Designing a minibinder against Ribonuclease PH

The target was Ribonuclease PH from Bordetella parapertussis, modelled with this sequence: MSTSAADTLSRPSVRPAGRAVDALRPFSLERGFTRYAEGSVLVRAGNTHVLCTASVLEKVPPFLKGRGEGWVTAEYGMLPRATHTRGDREAARGKQSGRTQEIQRLIGRSLRAVFDLRLLGERTLHLDCDVLQADGGTRCASITGAWVAAADAVALLMQRGDLAHNPIRDAVAAVSVGLVDGRAVLDLDYQEDSACAADVNVVMTGSGAFVEVQGTGEGATFTRGELDTMLGLAEGGIAQLVRAQREALQ

The starting design was a minibinder of 66 residues: MEEKLKKLREIRERLKKKPSLSKEDRHEFLESVSIVLNGVRKEKLSEKEKYSTLLEVSEAVREILP

Folding the sequences together gives this model.
């Protein structure tokens, strides 16, 4: 059969379970583990599960002491059995790799982008994101869940009278987009990420501003038009994630 | 840490015998997991103790929350 455009368009999707190119994996946010952490959230994005907690520390790093501002910072880790193979050396170690450090800095930056640190006061929100099961998109799930955990911690501080005003200016969420078989697709799982021609992580605010657009594959390239298409999918996905965040907090 | 792990193990043993888990069961389990993980970060544990603890949590999660 010739490779006409009509033949290509009539072929079924190659995504797992026939998922549409613009569809998120099944997504949920479960709140309510607040005994030792002021906020706690279990995020599920398909088979990717991340436990996000927010802890309030009534101090700031030395470089901020005395300035009347707070801080938001993150740690990120992966359980030894979160991956399906023992070959994953990062999951087997108790010490951070450069990739782990990059991810935790991304989480911290993404949250700070939607915080008024002066309204937070001289305290730190410390986010801990622990990957319990990894199937792609762990950093994006971490950002999305950490924001909800942070929102719960802030709400608790306000309820207790420790904060007069909400320091959170907007929602923030993240999702991956990629090129698979010449098509832009939303929310790649691990298998898709391993096989894609390009993979981009997109972090956006609830109001539609971009915080980060990060290519994640070595040697991956894409055209301007491909990027525009991927960013369009990301905008739609982020809108859905932000809606889920708002619904979880209700 | 030993008391936190003891509690996690007790919850794990009870829940693995149930045919299905309620929302409350899942929250109880995840709370115990969160408590252990917080301990790994804040207590003075050797690298071997940290890894052993994280392995045990990982096994518990895979068994209780598929």
């Amino acid at each position: 059969m010739s490779t006409s455009a009509a033949d290509t368009l009539s072929r079924p999707s190659v995504r797992p379970a026939g998922r549409a190119v613009d569809a998120l994996r099944p997504f949920s946010l479960e709140r309510g583990f607040t005994r030792y952490a002021e906020g706690s959230v279990l995020v599920r994005a398909g088979n990717t599960h991340v436990l996000c907690t927010a802890s309030v520390l009534e101090k700031v790093p030395p470089f901020l002491k005395g300035r009347g501002e707070g801080w938001v910072t993150a740690e990120y880790g992966m359980l030894p059995r979160a991956t399906h193979t023992r070959g994953d050396r990062e999951a087997a170690r108790g010490k951070q790799s450069g990739r782990t450090q990059e991810i935790q800095r991304l989480i911290g930056r993404s949250l700070r982008a939607v915080f008024d640190l002066r309204l937070l006061g001289e305290r730190t929100l410390h986010l801990d994101c622990d990957v319990l099961q990894a199937d792609g998109g762990t950093r994006c799930a971490s950002i999305t869940g950490a924001w909800v955990a942070a929102a719960d911690a802030v709400a608790l501080l306000m309820q207790r009278g420790d904060l007069a005003h909400n320091p959170i200016r907007d929602a923030v969420a993240a999702v991956s987009v990629g090129l698979v078989d010449g098509r832009a697709v939303l929310d790649l799982d691990y298998q898709e990420d391993s096989a894609c021609a390009a993979d981009v992580n997109v972090v956006m605010t609830g109001s539609g501003a971009f915080v980060e657009v990060q290519g994640t594959g070595e040697g991956a390239t894409f055209t301007r038009g491909e990027l525009d298409t991927m960013l369009g999918l990301a905008e739609g996905g982020i809108a859905q994630l932000v809606r889920a965040q708002r619904e979880a907090l209700q | 840490m030993e008391e936190k792990l003891k509690k996690l193990r007790e919850i794990r043993e009870r829940l693995k015998k149930k045919p299905s888990l309620s929302k409350e069961d899942r929250h109880e389990f995840l709370e115990s997991v969160s408590i252990v993980l917080n301990g790994v970060r804040k207590e003075k544990l050797s690298e071997k103790e940290k890894y052993s603890t994280l392995l045990e949590v990982s096994e518990a999660v895979r068994e209780i929350l598929p």

The site on the target combined strands and loops. The strands displayed acidic residues (E30, E75, D128, D130) among leucines (L42, L51, L132), while the loops contributed one stretch from G32 to Y36 and another from L79 to H84. The binder faced this surface with its second and third helices.

Nothing here was measured: the structures and the outcomes are all computed predictions. Each round applied one or more swaps to the best design so far, the incumbent, and compared the result with it.

Round 1. R26Y, in helix 2 of the binder, gave a predicted loss. The arginine had formed a salt bridge with target E30, although it also lay near the like charge of target R44. With tyrosine, the binder could not be placed reliably, which suggested that the salt bridge was worth more than any relief from repulsion. The starting design remained the incumbent.

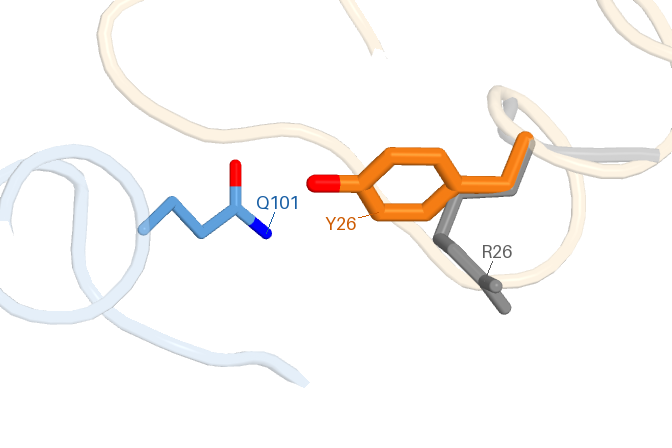
R26Y is shown with target Q101 and the old binder laid onto the new pose; in close-ups the old side chain is gray, the new one orange and target residues blue. These views use one predicted model apiece and draw its polar contacts as dashes; the text goes by what most predictions agree on, which may be fewer bonds.

Round 2. The helix 2 swap R41K was predicted to be damaging and was dropped. R41 had made salt bridges with target E75, D128 and D130, whereas the lysine variant had no well-defined binding position. Lysine keeps the charge, but its single amino group probably could not span the acidic cluster as arginine's broad guanidinium group did.

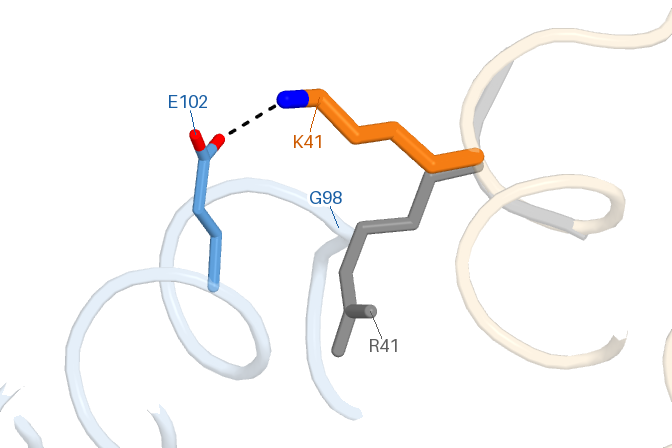
R41K is shown with target G98 and E102, the old binder laid onto the new pose.

Round 3. S34A, in helix 2, brought a large predicted gain and became the incumbent. The serine had only grazed target L51 and T53. Alanine rested against target Y36 and hydrogen-bonded to it through the backbone. Binder N38 also reached target Y36 and binder L55 met target R81, though binder Y51 left target A92. Alanine favors helices and has no hydroxyl to satisfy, so it may have let helix 2 settle more snugly.

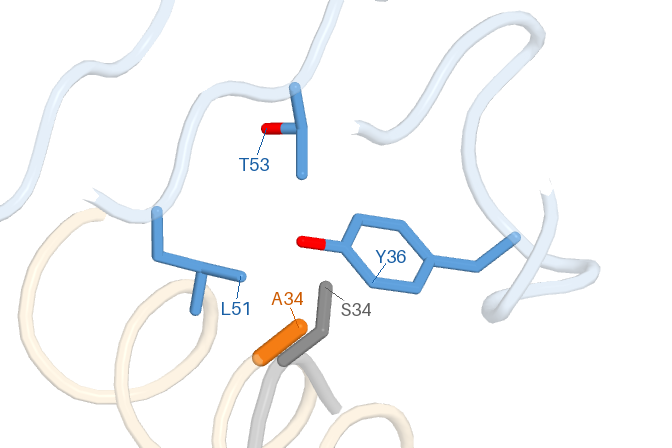
S34A is shown with target Y36, L51 and T53.

Round 4. With I35V in helix 2, the design was expected to be a much weaker binder, and the incumbent stood. Isoleucine had lain against target Y36, but valine, one carbon shorter, kept no lasting contact. The helix appeared to shift: binder H27 traded target E30 for the backbone of target G32 and F33, and binder A34 replaced binder L30 against that F33.

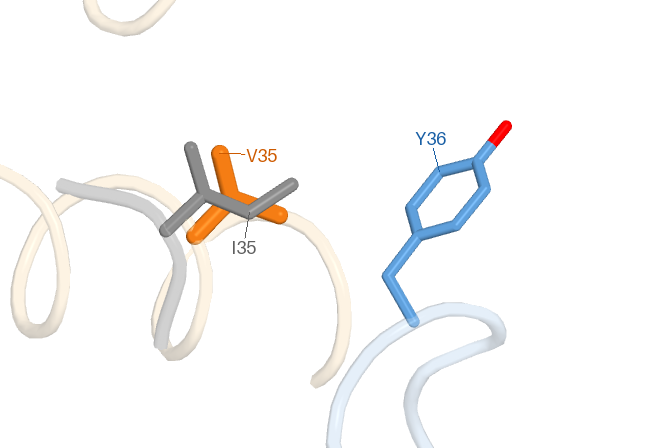
I35V is shown with target Y36.

Round 5. V57G, in helix 3, produced a large predicted loss and was discarded. Valine had leaned on target L79, and without it the docking became uncertain. Glycine offers no side chain and tends to destabilize helices, so either effect could have been responsible.

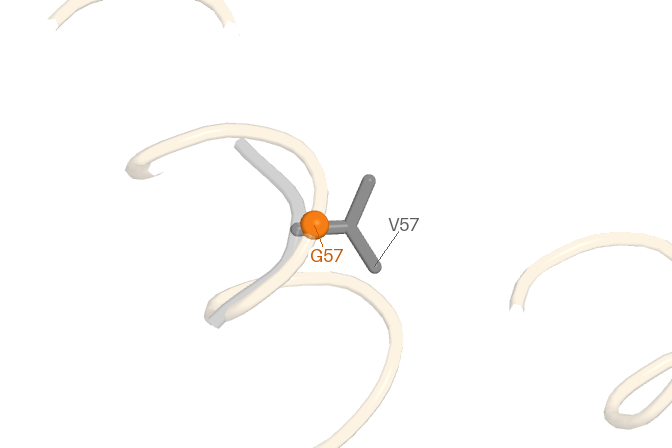
V57G is shown with no target residue close enough to draw.

Round 6. H27M, in helix 2, was predicted to be damaging and was not kept. Methionine preserved the histidine's packing against target E30 and F33, but not its hydrogen bond to E30. Elsewhere, binder R41 lost its salt bridge to target E75, while binder R62 gained a hydrogen bond to the backbone of target A82. Filling the space at position 27 was apparently not enough.

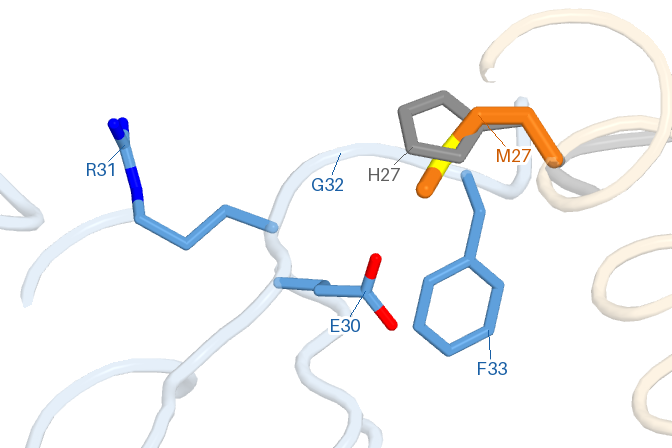
H27M is shown with target E30, R31, G32 and F33.

Round 7. R41K, now applied to the design carrying S34A, gave a large predicted loss and was rejected. Arginine had still bridged target E75, D128 and D130, and lysine again left the complex without a dependable arrangement. Two backgrounds now suggested that the cluster needed arginine's shape as well as its charge.

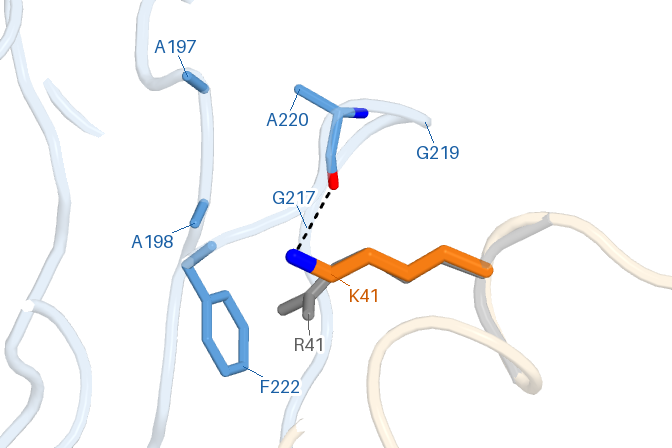
R41K is shown with target A197, A198, A220 and F222, the old binder laid onto the new pose.

Round 8. The helix 3 swap R62M was predicted to be severely damaging, leaving the incumbent in place. R62 had lain along target R81 and hydrogen-bonded to its backbone. Methionine has a long side chain but cannot donate that bond, which may explain why the variant could not be positioned with confidence.

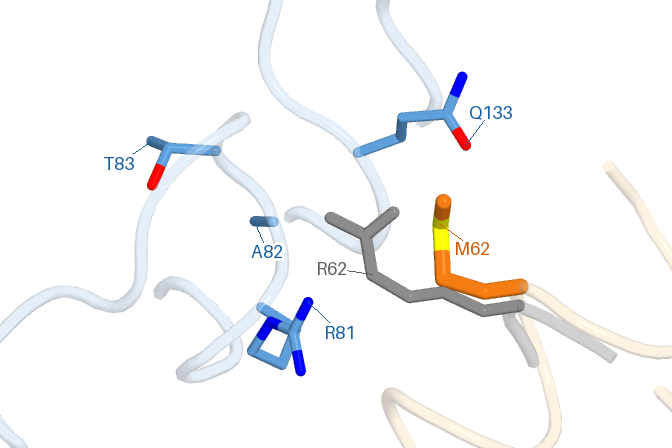
R62M is shown with target R81, A82, T83 and Q133.

Round 9. N38H, in helix 2, was predicted to be advantageous and joined S34A in the incumbent. Asparagine had sat against target Y36, whereas histidine only brushed target D128. Binder A34 lost its contacts with target Y36, while binder Y51 and L55 gained packing against target A92 and P80, respectively. Histidine can be a good partner for an acid, but these contacts did not clearly explain the gain.

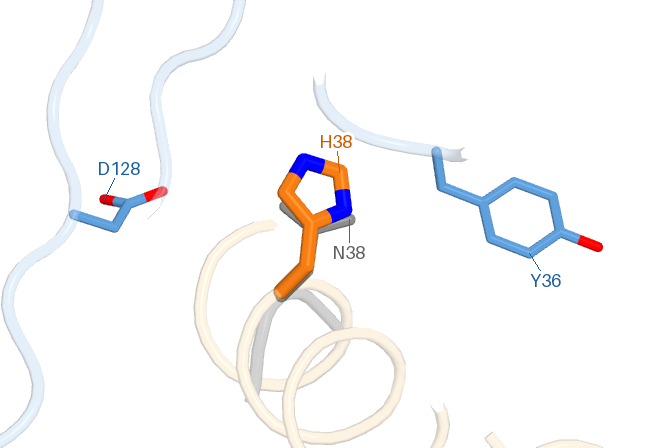
N38H is shown with target Y36 and D128.

Round 10. R41Y, in helix 2, led to a large predicted loss and was set aside. In place of the salt bridges to target E75, D128 and D130, no trustworthy interface emerged. A neutral aromatic ring presumably could not compensate for the concentrated negative charge.

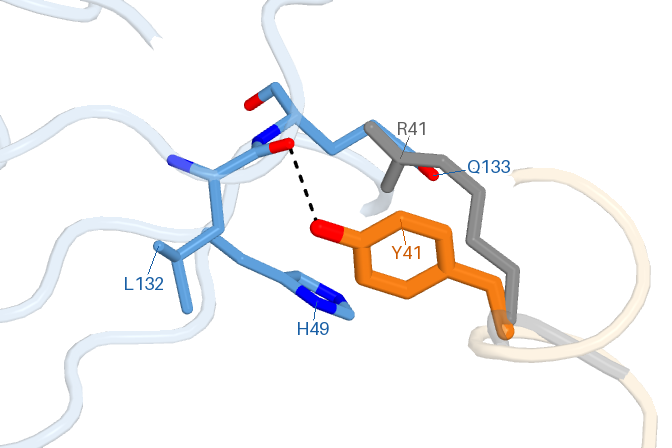
R41Y is shown with target H49, L132 and Q133, the old binder laid onto the new pose.

Round 11. E31N/P66L, in helix 2 and at the binder's C terminus, was predicted to be tolerated, with no advantage to displace the incumbent. E31 had touched target T34 and hydrogen-bonded to the backbone of target R35; asparagine stayed against T34 and bonded to it instead. Leucine packed against target H49 and Q133, which proline had scarcely reached. The swaps could each have been neutral or could have offset one another.

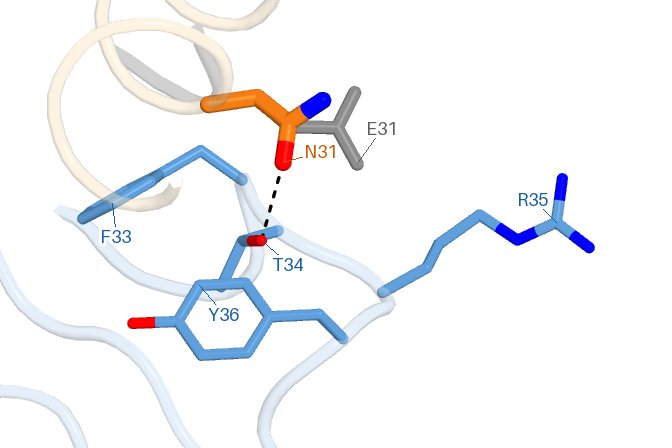
E31N is shown with target F33, T34, R35 and Y36.

Round 12. K42Q, in helix 2, left predicted binding essentially unchanged and was not carried forward. Neither lysine nor glutamine engaged the target consistently, so this charge seemed dispensable. Binder A34 and H38 met target Y36 and binder Y51 left target A92, but the same shifts had appeared in round 11 and probably reflected variation between models.

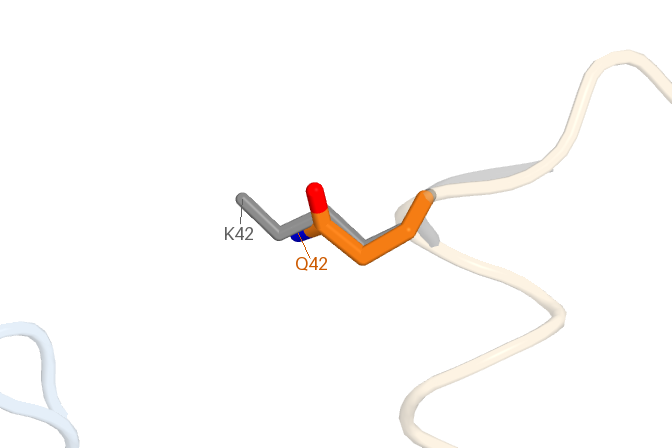
K42Q is shown with no target residue close enough to draw.

Round 13. The helix 2 variant E31D was expected to be a weaker binder, so the incumbent stayed. Aspartate touched target F33 and T34 and hydrogen-bonded to T34, but lacked glutamate's bond to the backbone of target R35. Binder I35 also lost target Y36, and binder R41 lost target E75. Since the similarly short asparagine had been tolerated alongside P66L, holding a charge closer to the helix may have mattered more than length alone.

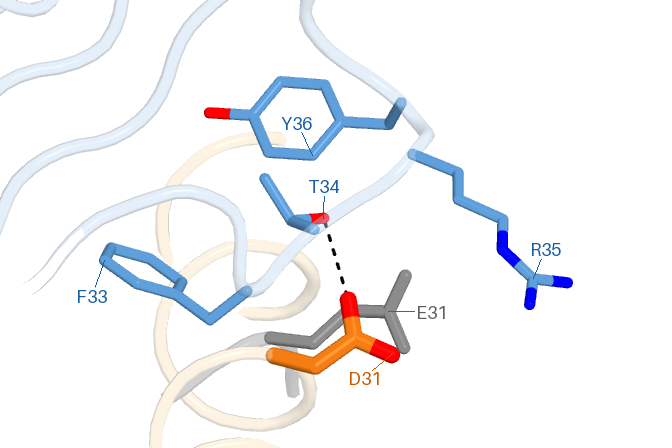
E31D is shown with target F33, T34, R35 and Y36.

Round 14. H27K/S58Y, spanning helices 2 and 3, gave a large predicted loss and was discarded. H27 had engaged target E30 and F33, while S58 had nestled against target L79 and R81 and hydrogen-bonded to the R81 backbone. The variant found no reliable placement. Tyrosine may have been too bulky for the serine's niche, but its effect could not be separated from that of the lysine.

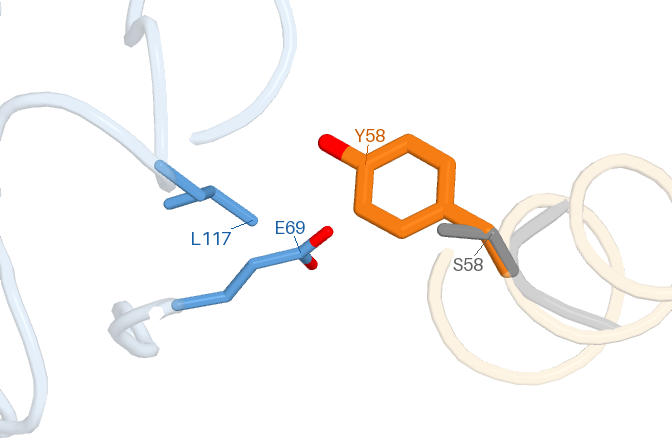
S58Y is shown with target E69 and L117, the old binder laid onto the new pose.

Round 15. I35L/S58V, in the same two helices, was predicted to be highly damaging and was not adopted. The incumbent had set I35 against target Y36 and S58 against target L79 and R81, but the new model was too uncertain to assign contacts. Leucine branches differently from isoleucine, and valine lacks serine's hydroxyl, so either swap might have spoiled the fit.

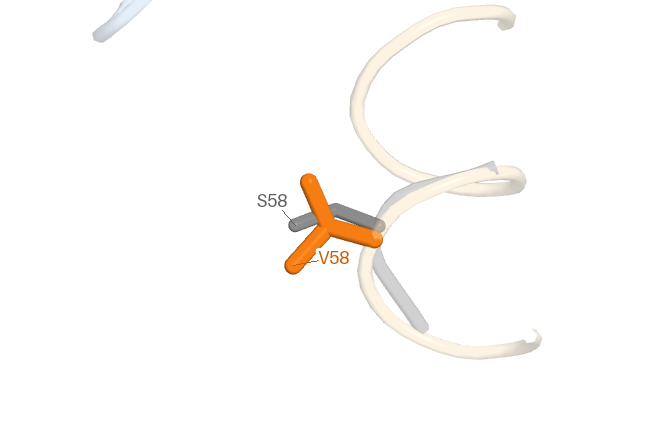
S58V is shown with the old binder laid onto the new pose and no target residue close enough to draw.

Round 16. L54R/P66F, in helix 3 and the terminal loop, yielded a slight predicted gain, and both swaps entered the incumbent. Leucine had contacted target P80; arginine lay along target L79 and P80 and hydrogen-bonded to the backbone of target M78. Phenylalanine covered target H49, L132 and Q133, where proline had made only glancing contact. Both a long hydrogen-bond donor and a broad ring plausibly helped, but neither could be credited alone.

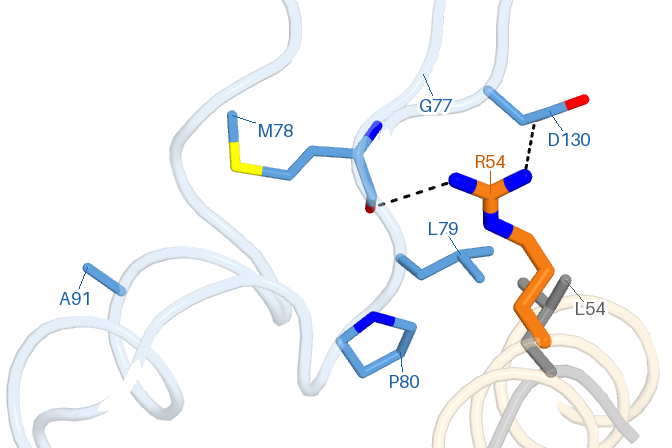
L54R is shown with target G77, M78, L79, P80, A91 and D130.

Round 17. F66S, at the C terminus, caused a slight predicted loss, so phenylalanine was retained. Serine sustained none of the ring's contacts with target H49, L132 and Q133, although binder Y51 gained a hydrogen bond to the backbone of target D88. Because binder R54 was unchanged, this pointed to a modest contribution from the ring.

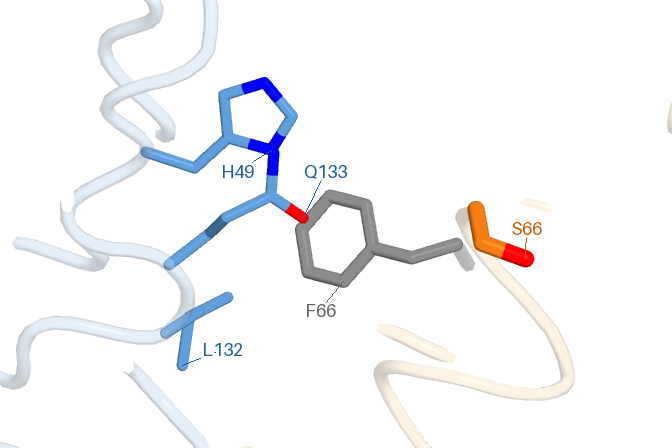
F66S is shown with target H49, L132 and Q133.

Round 18. R26Y, made in helix 2 of the current incumbent, was predicted to be damaging and was not kept. This time tyrosine had a defined position, against target E30, L42 and R44, with a hydrogen bond to R44. However, the salt bridge to target E30 was gone, binder E31 lost its bond to the backbone of target R35, and binder F66 left target L132. As in round 1, the charge pair seemed more valuable than the ring.

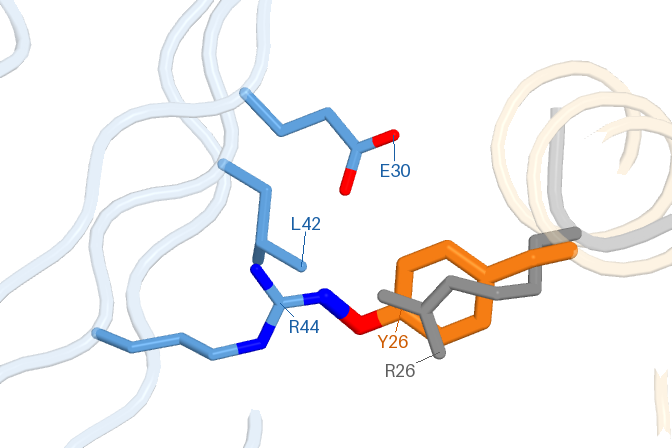
R26Y is shown with target E30, L42 and R44.

The best design overall carried S34A/N38H/L54R/P66F and was expected to be a much stronger binder than the start: MEEKLKKLREIRERLKKKPSLSKEDRHEFLESVAIVLHGVRKEKLSEKEKYSTRLEVSEAVREILF

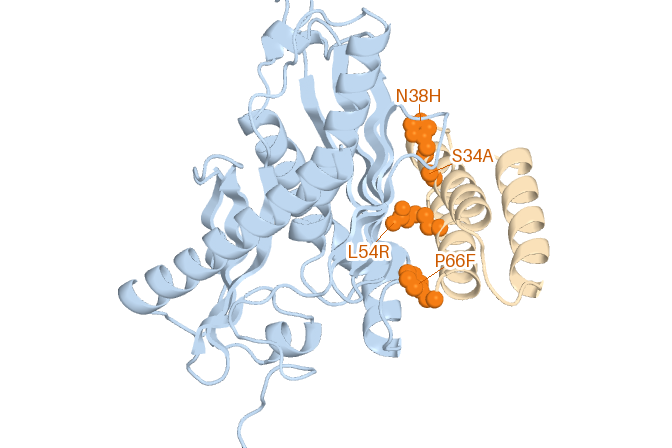
The whole final complex is shown with the target pale blue, the binder pale orange and the side chains that differ from the start as orange spheres.

The final interface was modelled with confidence. In it, binder A34 and H38 both lay against target Y36, and H38 hydrogen-bonded to target D128. That bond offered a possible reason for the gain in round 9, although the histidine's contacts varied between models.

On binder helix 2, the predictions favored arginine at 41 for the target's E75, D128 and D130 cluster, and arginine at 26 with histidine at 27 for target E30. Around target Y36, they favored a small alanine at 34, the source of the largest predicted gain, with isoleucine at 35 and histidine at 38. Glutamate was preferred to aspartate at binder position 31, whereas position 42 accepted glutamine.

On binder helix 3, they favored side chains that fitted the target's M78 to R81 segment and, where polar, bonded to its backbone: valine at 57, arginine at 62 and, on the evidence of paired swaps only, arginine at 54 and serine at 58. Phenylalanine at binder position 66 added a little against target H49, L132 and Q133. The predictions argued against replacing the binder's arginines at 26, 41 and 62, even with lysine at 41, against trimming the hydrophobic side chains at 35 and 57, and against giving up a hydrogen bond at 27 for packing alone.